Mutating a nanobody against an antitoxin from Pollutimonas

The surface this nanobody covers is mostly helical, a mix of small and branched hydrophobic side chains with polar and acidic ones. It belongs to the antitoxin Xre/MbcA/ParS-like toxin-binding domain-containing protein from Pollutimonas. Every structure and binding outcome here is a computed prediction, with no measurement behind it.

The target sequence is MDPIERILVVQHGIEAENFTNVAQSMRLSKERVAAILGMGASTLDRKIQTKKLLTTDQSERLVATAKLIGQVQTMVEESGDPKGFDAAQWFATWLDKPLSALGGHKPAEIMNTAEGRELVSKLLSTAQSGAYV

The starting nanobody is QVQLQESGGGLVQAGDSLRLSCTTSGSTRILQEMGWFRQAPGEEREFGASILTVGLSIYADSVKGRFTISRDNAKNTVYLQMNSLKAEDTAVYYCAARNDPFGSILSADVYWGQGTQVTVSS

Structure prediction before any mutation:
């Protein structure tokens, strides 16, 4: 197993301040990101203020979000024009767009489950293909 | 070709601090994940810390609270601040990076630096 791949499999809780960094990158409030990921906002704020760890479940949700943002960045770099592109902000905006593939539902509505995040990854790949067809 | 260059290693006393830096050349892309591994003589290379472009950081238990990873996305540079160093931190420290943390892209190779020696005397 590739050692770097092992570090992306969350084995322990990560520091709660990582949540703040991700939300800031997405240009979204902590409350909005918490709602998207199905996390309690007041409990999360307490963990951030006291510099505690997220639970393993909370950590997996946040790491998966960071990975999806990385997938968006890769998509733009493959298209050859990444200059000035903000992958986190684009992803945040895209999460709020109704998709016909979701029967008119938004990707944000399925981000609270691992299966939903896997589907979001597939939808991003399809969006890339459709953008060039 | 992507090349990683470490700096900041050396010989220090237990309790001292060191800051490692790793600078990327040969790439115009932001490297999605950057990190540090270490290898003591006769041991396997072990994970120390990693950081994603959005600032999400992950630490091995052996270094939590003592080491801090950070990055400068504009420079594709990663730093490791090592505090309260112990003799068991003696190792060659390797910078590592990859373009795609999801592993879904064929060009998602792991790039390694040559390593920098950190020696902590008691």

Residues are numbered sequentially along each chain, not by an antibody scheme. At the start, the binder's CDR1 meets target Gly70 and forms a salt bridge with Glu77. CDR2 lies over a largely hydrophobic patch around target Ala66, and CDR3 rests Phe102 against target Lys67 and Leu68. Each variant is built from the current lead and compared with it.

If binder Pro101 is changed to Asn, the predicted verdict for binding is improvement. Neither residue keeps a steady contact with the target, but binder Ile58 now reaches target Ile14, and binder Phe102 reaches target Ala64 and Arg117. Removing proline's backbone constraint may let CDR3 settle differently. This variant becomes the current lead.

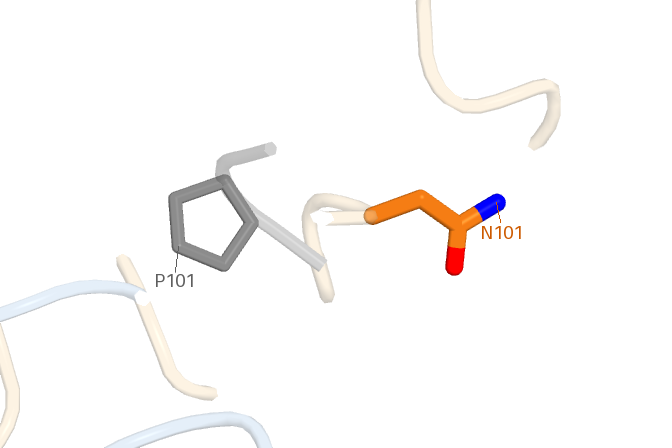
Pro101 to Asn, with the old binder laid onto the new pose, the old side chain gray and the new one orange; target residues, blue in these close-ups, are too distant to be drawn. Throughout, dashed lines are the polar contacts of just the one model drawn; a bond that most other predictions lack is treated as absent in the text.

Mutating binder Gly55 to Ala and Ile58 to Val is likely a wash. Gly55 only grazes target Asn18, whereas alanine contacts target Asn21 and makes a backbone hydrogen bond to it. The shorter Val58 nearly loses target Ile14. The gain and loss may cancel, or both may be minor. The lead is unchanged.

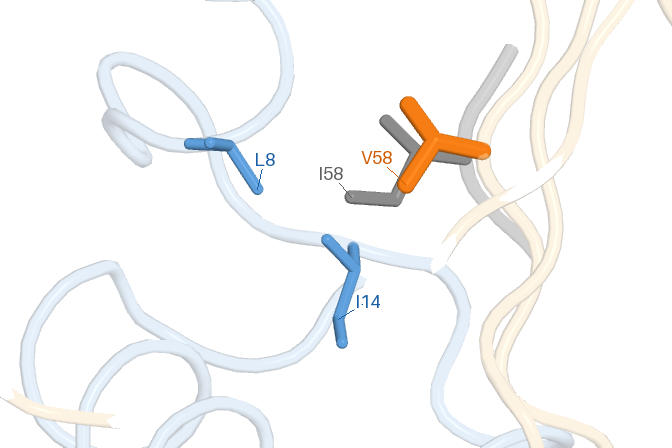
Ile58 to Val, shown with target Leu8 and Ile14.

For the variant with binder Arg29 to Ser and Leu56 to Phe, predicted affinity declines sharply, and it cannot be placed reliably on the target. In the lead, Arg29 only brushes target Thr74, Glu77 and Glu78, while Leu56 nestles among target Ile14, Asn18, Leu62, Val63 and Ala66. Crowding by the aromatic ring is a plausible cause, though this pair cannot separate the mutations.

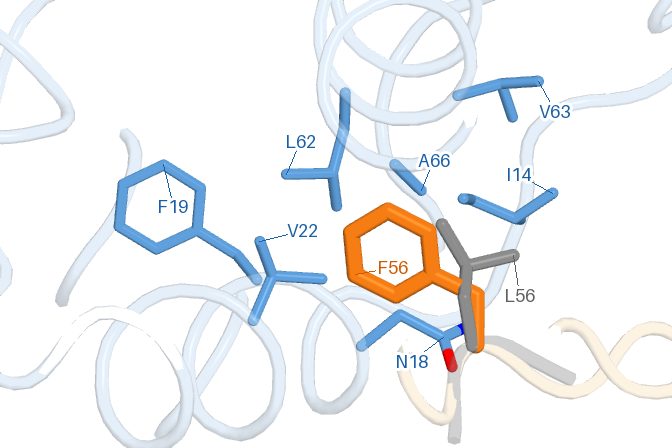
Leu56 to Phe, laid onto the earlier design's pose among target Ile14, Asn18, Phe19, Val22, Leu62, Val63 and Ala66.

The variant with binder Ser50 to Ala and Leu56 to Val is set against the current lead, and its modelled binding is about the same. Position 50 has no steady target contact either way. Valine keeps target Asn18 and Ala66 but falls short of Ile14, Leu62 and Val63. A smaller branched hydrophobe thus seems tolerable in this pocket, at least alongside Ala50. Neither mutation is kept.

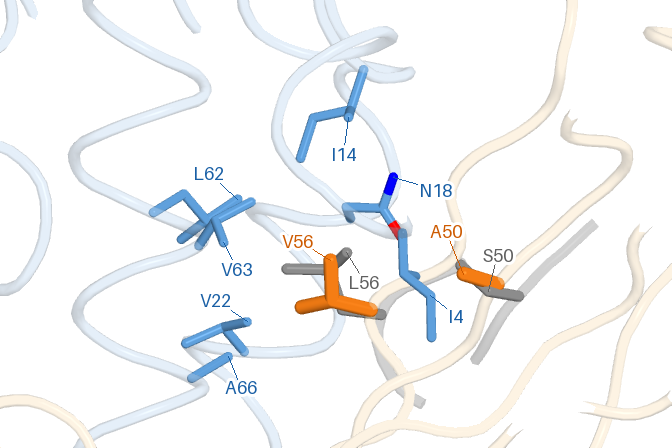
Leu56 to Val and Ser50 to Ala, with target residues including Ile14, Asn18, Leu62 and Ala66.

If binder Leu56 becomes Pro, the computed verdict is severe impairment, with no dependable binding pose. Proline is nonpolar, but its ring folds back onto the backbone and restricts it. It probably distorts CDR2 as well as giving up leucine's reach toward target Ile14, Leu62 and Val63.

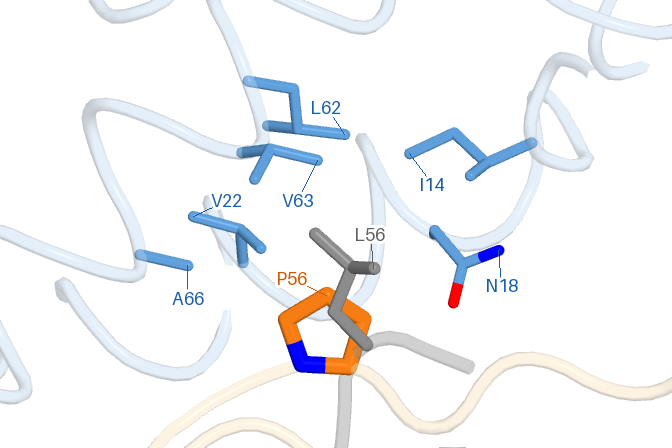
Leu56 to Pro, shown with target Ile14, Asn18, Val22, Leu62, Val63 and Ala66.

Binder Val54 to Asp is likely a major setback, and the complex can no longer be modelled with confidence. Valine sits against target Ala66 and Ile69. Neither can compensate a carboxylate for the water it would shed, which may explain the loss.

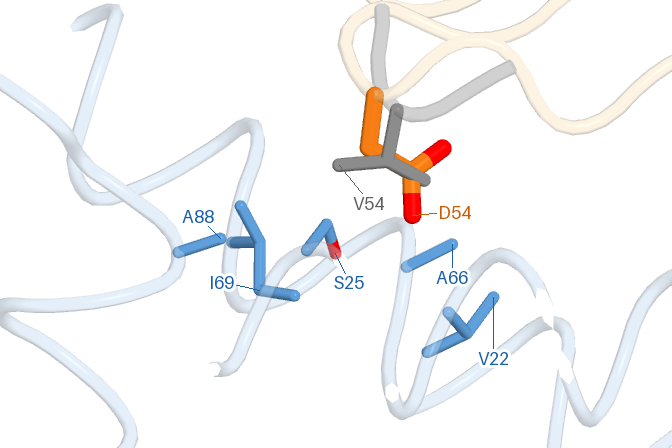
Val54 to Asp, shown with target Val22, Ser25, Ala66, Ile69 and Ala88.

With binder Leu56 to Ser and Ser57 to Phe, expected affinity falls steeply, and no trustworthy pose emerges. A small polar side chain replaces the leucine in the hydrophobic pocket, while a bulky ring arrives where Ser57 makes a backbone hydrogen bond to target Asn18. Either could be responsible.

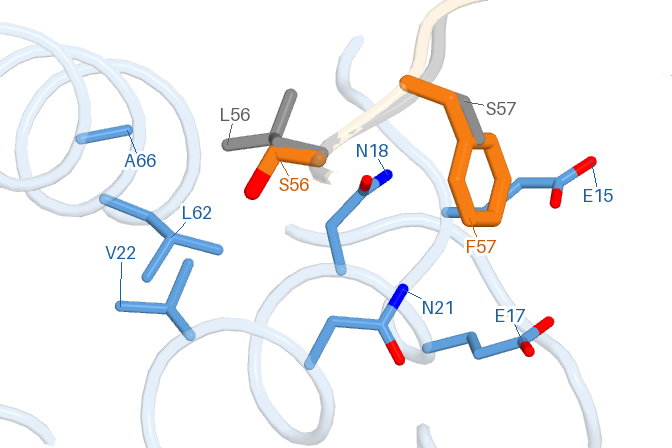
Leu56 to Ser and Ser57 to Phe, with target residues including Glu15, Asn18, Leu62 and Ala66.

Set against the current lead, the variant with binder Ser57 to Thr and Ile58 to Val is predicted to bind about equally well. Threonine preserves the backbone hydrogen bond to target Asn18, and position 58 trades target Ile14 for Val9. These conservative mutations appear to keep the local chemistry intact, and the lead stands.

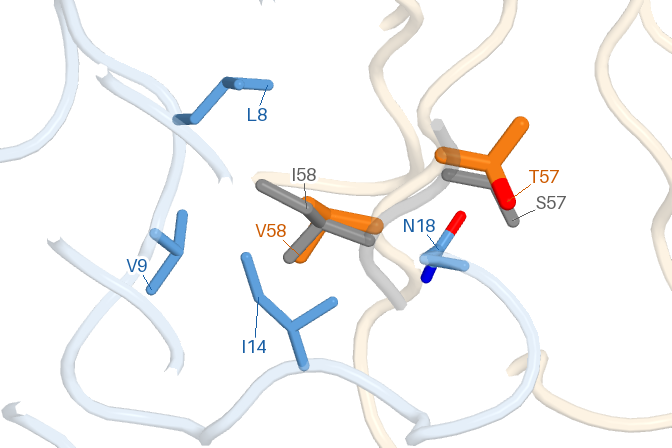
Ile58 to Val and Ser57 to Thr, shown with target Leu8, Val9, Ile14 and Asn18.

If binder Leu106 is replaced by Tyr, the predicted verdict is no real change. Neither side chain at this CDR3 position engages the target steadily, so the added ring presumably has nothing to work on. It is not carried forward.

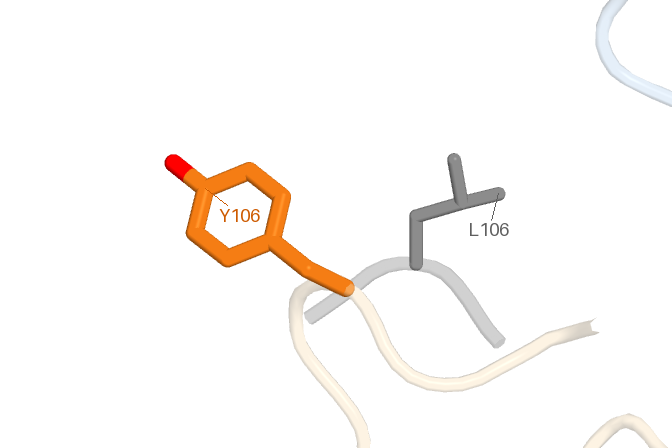
Leu106 to Tyr, with the old binder laid onto the new pose and no target residue near enough to draw.

Binder Phe102 to Ser is likely a setback. The ring lies against target Ala64, Leu68, Arg117, Glu118 and Ser121, whereas serine just skims Ser121. Binder Phe37 also loses target Ile4. In this pose, serine seems to find no partners that would make up for the surface the ring covered.

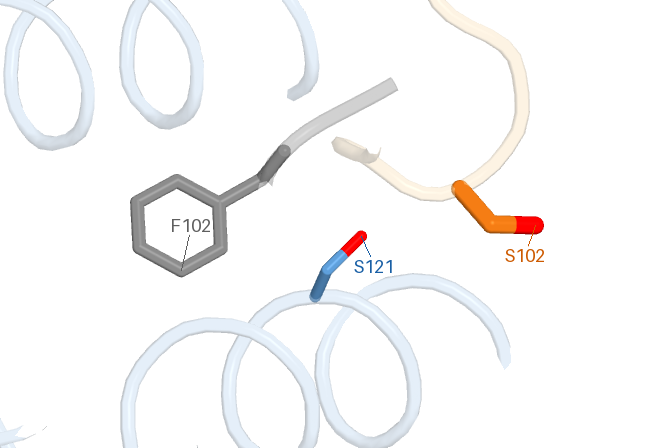
Phe102 to Ser beside target Ser121, with the old binder laid onto the new pose.

For the variant with binder Gly55 to Phe and Leu56 to Met, predicted affinity declines. Phe55 finds target Val22, and methionine keeps leucine's partners except target Val63. The contacts do not clearly explain the drop. Replacing a flexible glycine with a large residue may strain the loop, or unbranched methionine may fit less snugly.

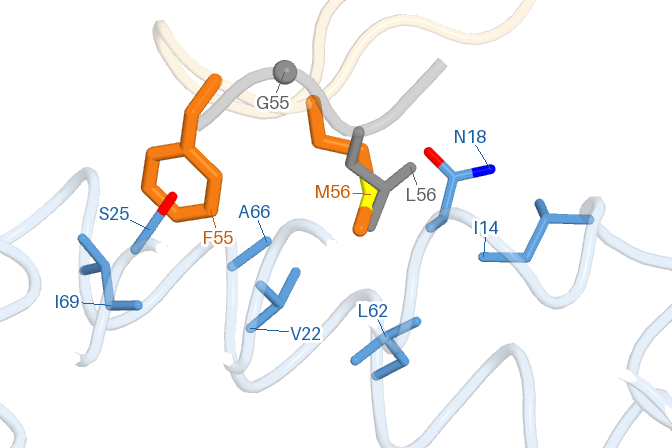
Gly55 to Phe and Leu56 to Met, with target residues including Ile14, Asn18, Val22 and Leu62.

When binder Leu56 to Phe alone is set against the current lead, its computed binding is far inferior, with no credible pose. This mutation is therefore enough to account for the earlier result with Arg29 to Ser, whose own effect remains unknown. The pocket around target Leu62 and Val63 apparently needs the right shape as well as hydrophobicity.

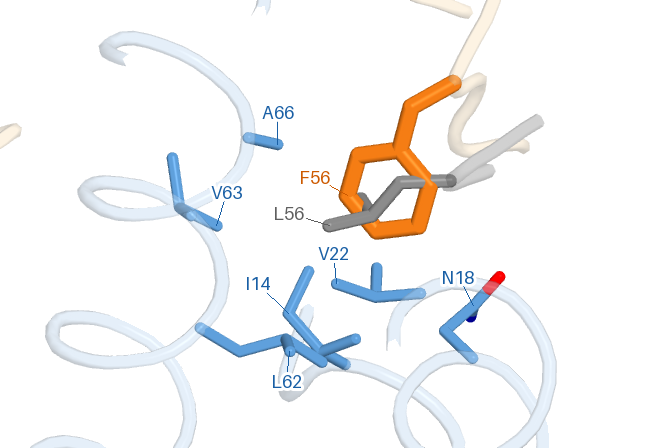
Leu56 to Phe, shown with target Ile14, Asn18, Val22, Leu62, Val63 and Ala66.

If binder Ala96 to Glu and Leu106 to Gln are introduced together, the predicted verdict is a large improvement. Ala96 scarcely reaches target Ile4, but glutamate hydrogen bonds to the backbone of target Met1. Position 106 still has no steady contact. The pose shifts: binder Glu33 gains a salt bridge with target Arg6, binder Val54 gains a backbone hydrogen bond to target Ser25, and binder Phe37 moves from target Ile4 to Met1, while binder Ile58 loses target Ile14. The new polar contacts may drive the gain, but neither mutation can be credited alone. Both enter the current lead.

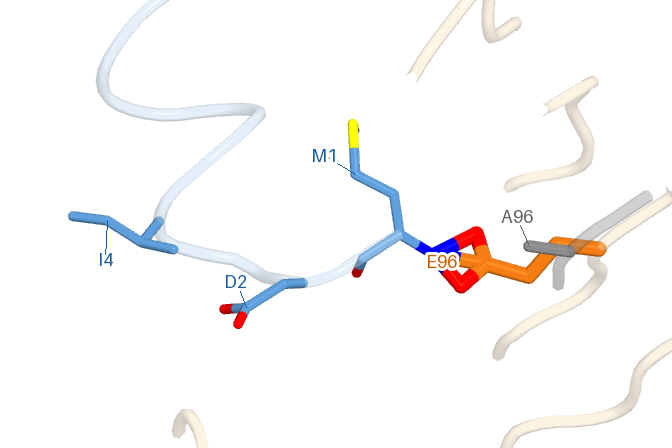
Ala96 to Glu, shown with target Met1, Asp2 and Ile4.

Binder Arg98 to Glu is likely a serious setback. Arginine lies against target Met1 and hydrogen bonds to its backbone, but sits near the like-charged target Arg6. Glutamate turns that repulsion into a salt bridge, and some contacts appear elsewhere. However, binder Glu96 loses its bond to target Met1, binder Asp100 its salt bridge with target Arg6, and binder Val54 its contact with target Ser25. With Glu33, Glu96 and Asp100 already present, another acid may simply compete for partners. Arg98 stays.

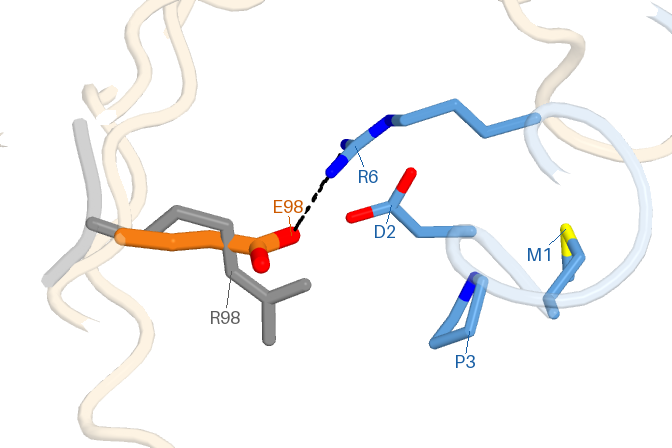
Arg98 to Glu, shown with target Met1, Asp2, Pro3 and Arg6.

For the variant with binder Asn99 to Arg and Phe102 to Ser, predicted affinity improves. Asn99 hardly meets target Thr74, whereas arginine lies along it and forms a salt bridge with target Glu77. The pose shifts, and position 102 leaves the patch around target Leu68 and Ser121. Serine instead contacts target Thr74 and Met75, with a backbone hydrogen bond to Gln71 and a hydrogen bond to Glu78. Binder Asp100 gives up target Arg6 for Gly70 and Thr74, and binder Leu56 loses target Ala66. Since Phe102 to Ser alone was unfavorable in an earlier lead, its value probably depends on Arg99 or the intervening mutations. This pair joins the current lead.

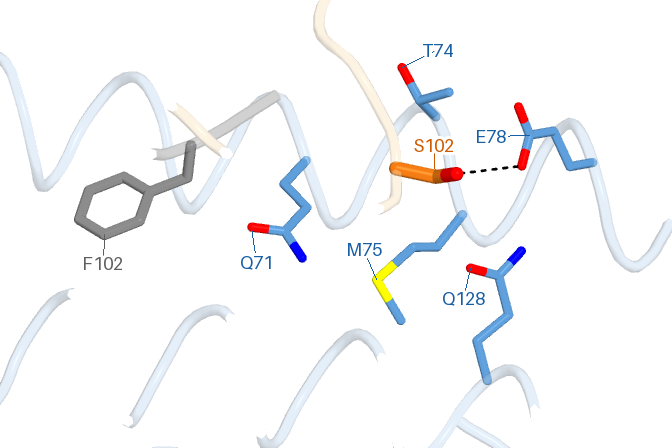
Phe102 to Ser, with the old binder laid onto the new pose, near target Gln71, Thr74, Met75, Glu78 and Gln128.

The binder Leu56 to Asp variant is set against the current lead, and its modelled binding is much poorer, with no reliable pose. Leucine here sits among target Ile14, Asn18, Val22, Leu62 and Val63. Aspartate branches similarly, but burying its charge in such nonpolar surroundings is probably too costly.

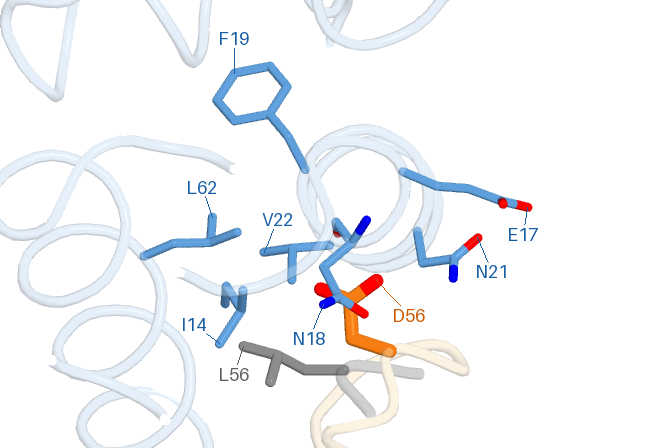
Leu56 to Asp, laid onto the earlier design's pose, with target residues including Ile14, Asn18, Val22 and Leu62.

The best design overall carries Ala96 to Glu, Asn99 to Arg, Pro101 to Asn, Phe102 to Ser and Leu106 to Gln, all in CDR3. It is predicted to bind far better than the start, with a confidently modelled interface.

Its sequence is QVQLQESGGGLVQAGDSLRLSCTTSGSTRILQEMGWFRQAPGEEREFGASILTVGLSIYADSVKGRFTISRDNAKNTVYLQMNSLKAEDTAVYYCEARRDNSGSIQSADVYWGQGTQVTVSS

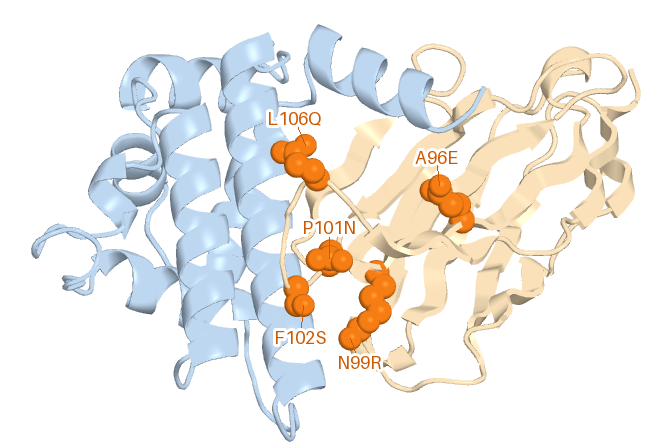
The whole final complex, with the target pale blue, the binder pale orange and side chains that differ from the start as orange spheres.

On this target, the predictions favor a hydrophobic CDR2 anchor. Binder position 56 suits leucine in the pocket of target Ile14, Val22, Leu62 and Val63, with valine apparently tolerated, and position 54 suits valine against target Ala66 and Ile69. Small residues fit at 55, serine or threonine at 57 beside target Asn18, and isoleucine or valine at 58.

Around that anchor, they favor complementary polar groups: binder Glu33 with target Arg6, Arg99 with target Glu77, Asp100 with target Lys67, and Gln106 with target Glu118. Serine at 102 suits the pose that brings it to target Gln71 and Glu78, while phenylalanine suited the earlier one. Glu96 and Asn101 arrive in favorable variants but make no direct contact in the final model.

The predictions argue against phenylalanine, proline or aspartate at 56, aspartate at 54, and glutamate at 98, even though it offers a salt bridge. Bulky rings at 55 and 57 are also suspect, though each appears only alongside a mutation of Leu56.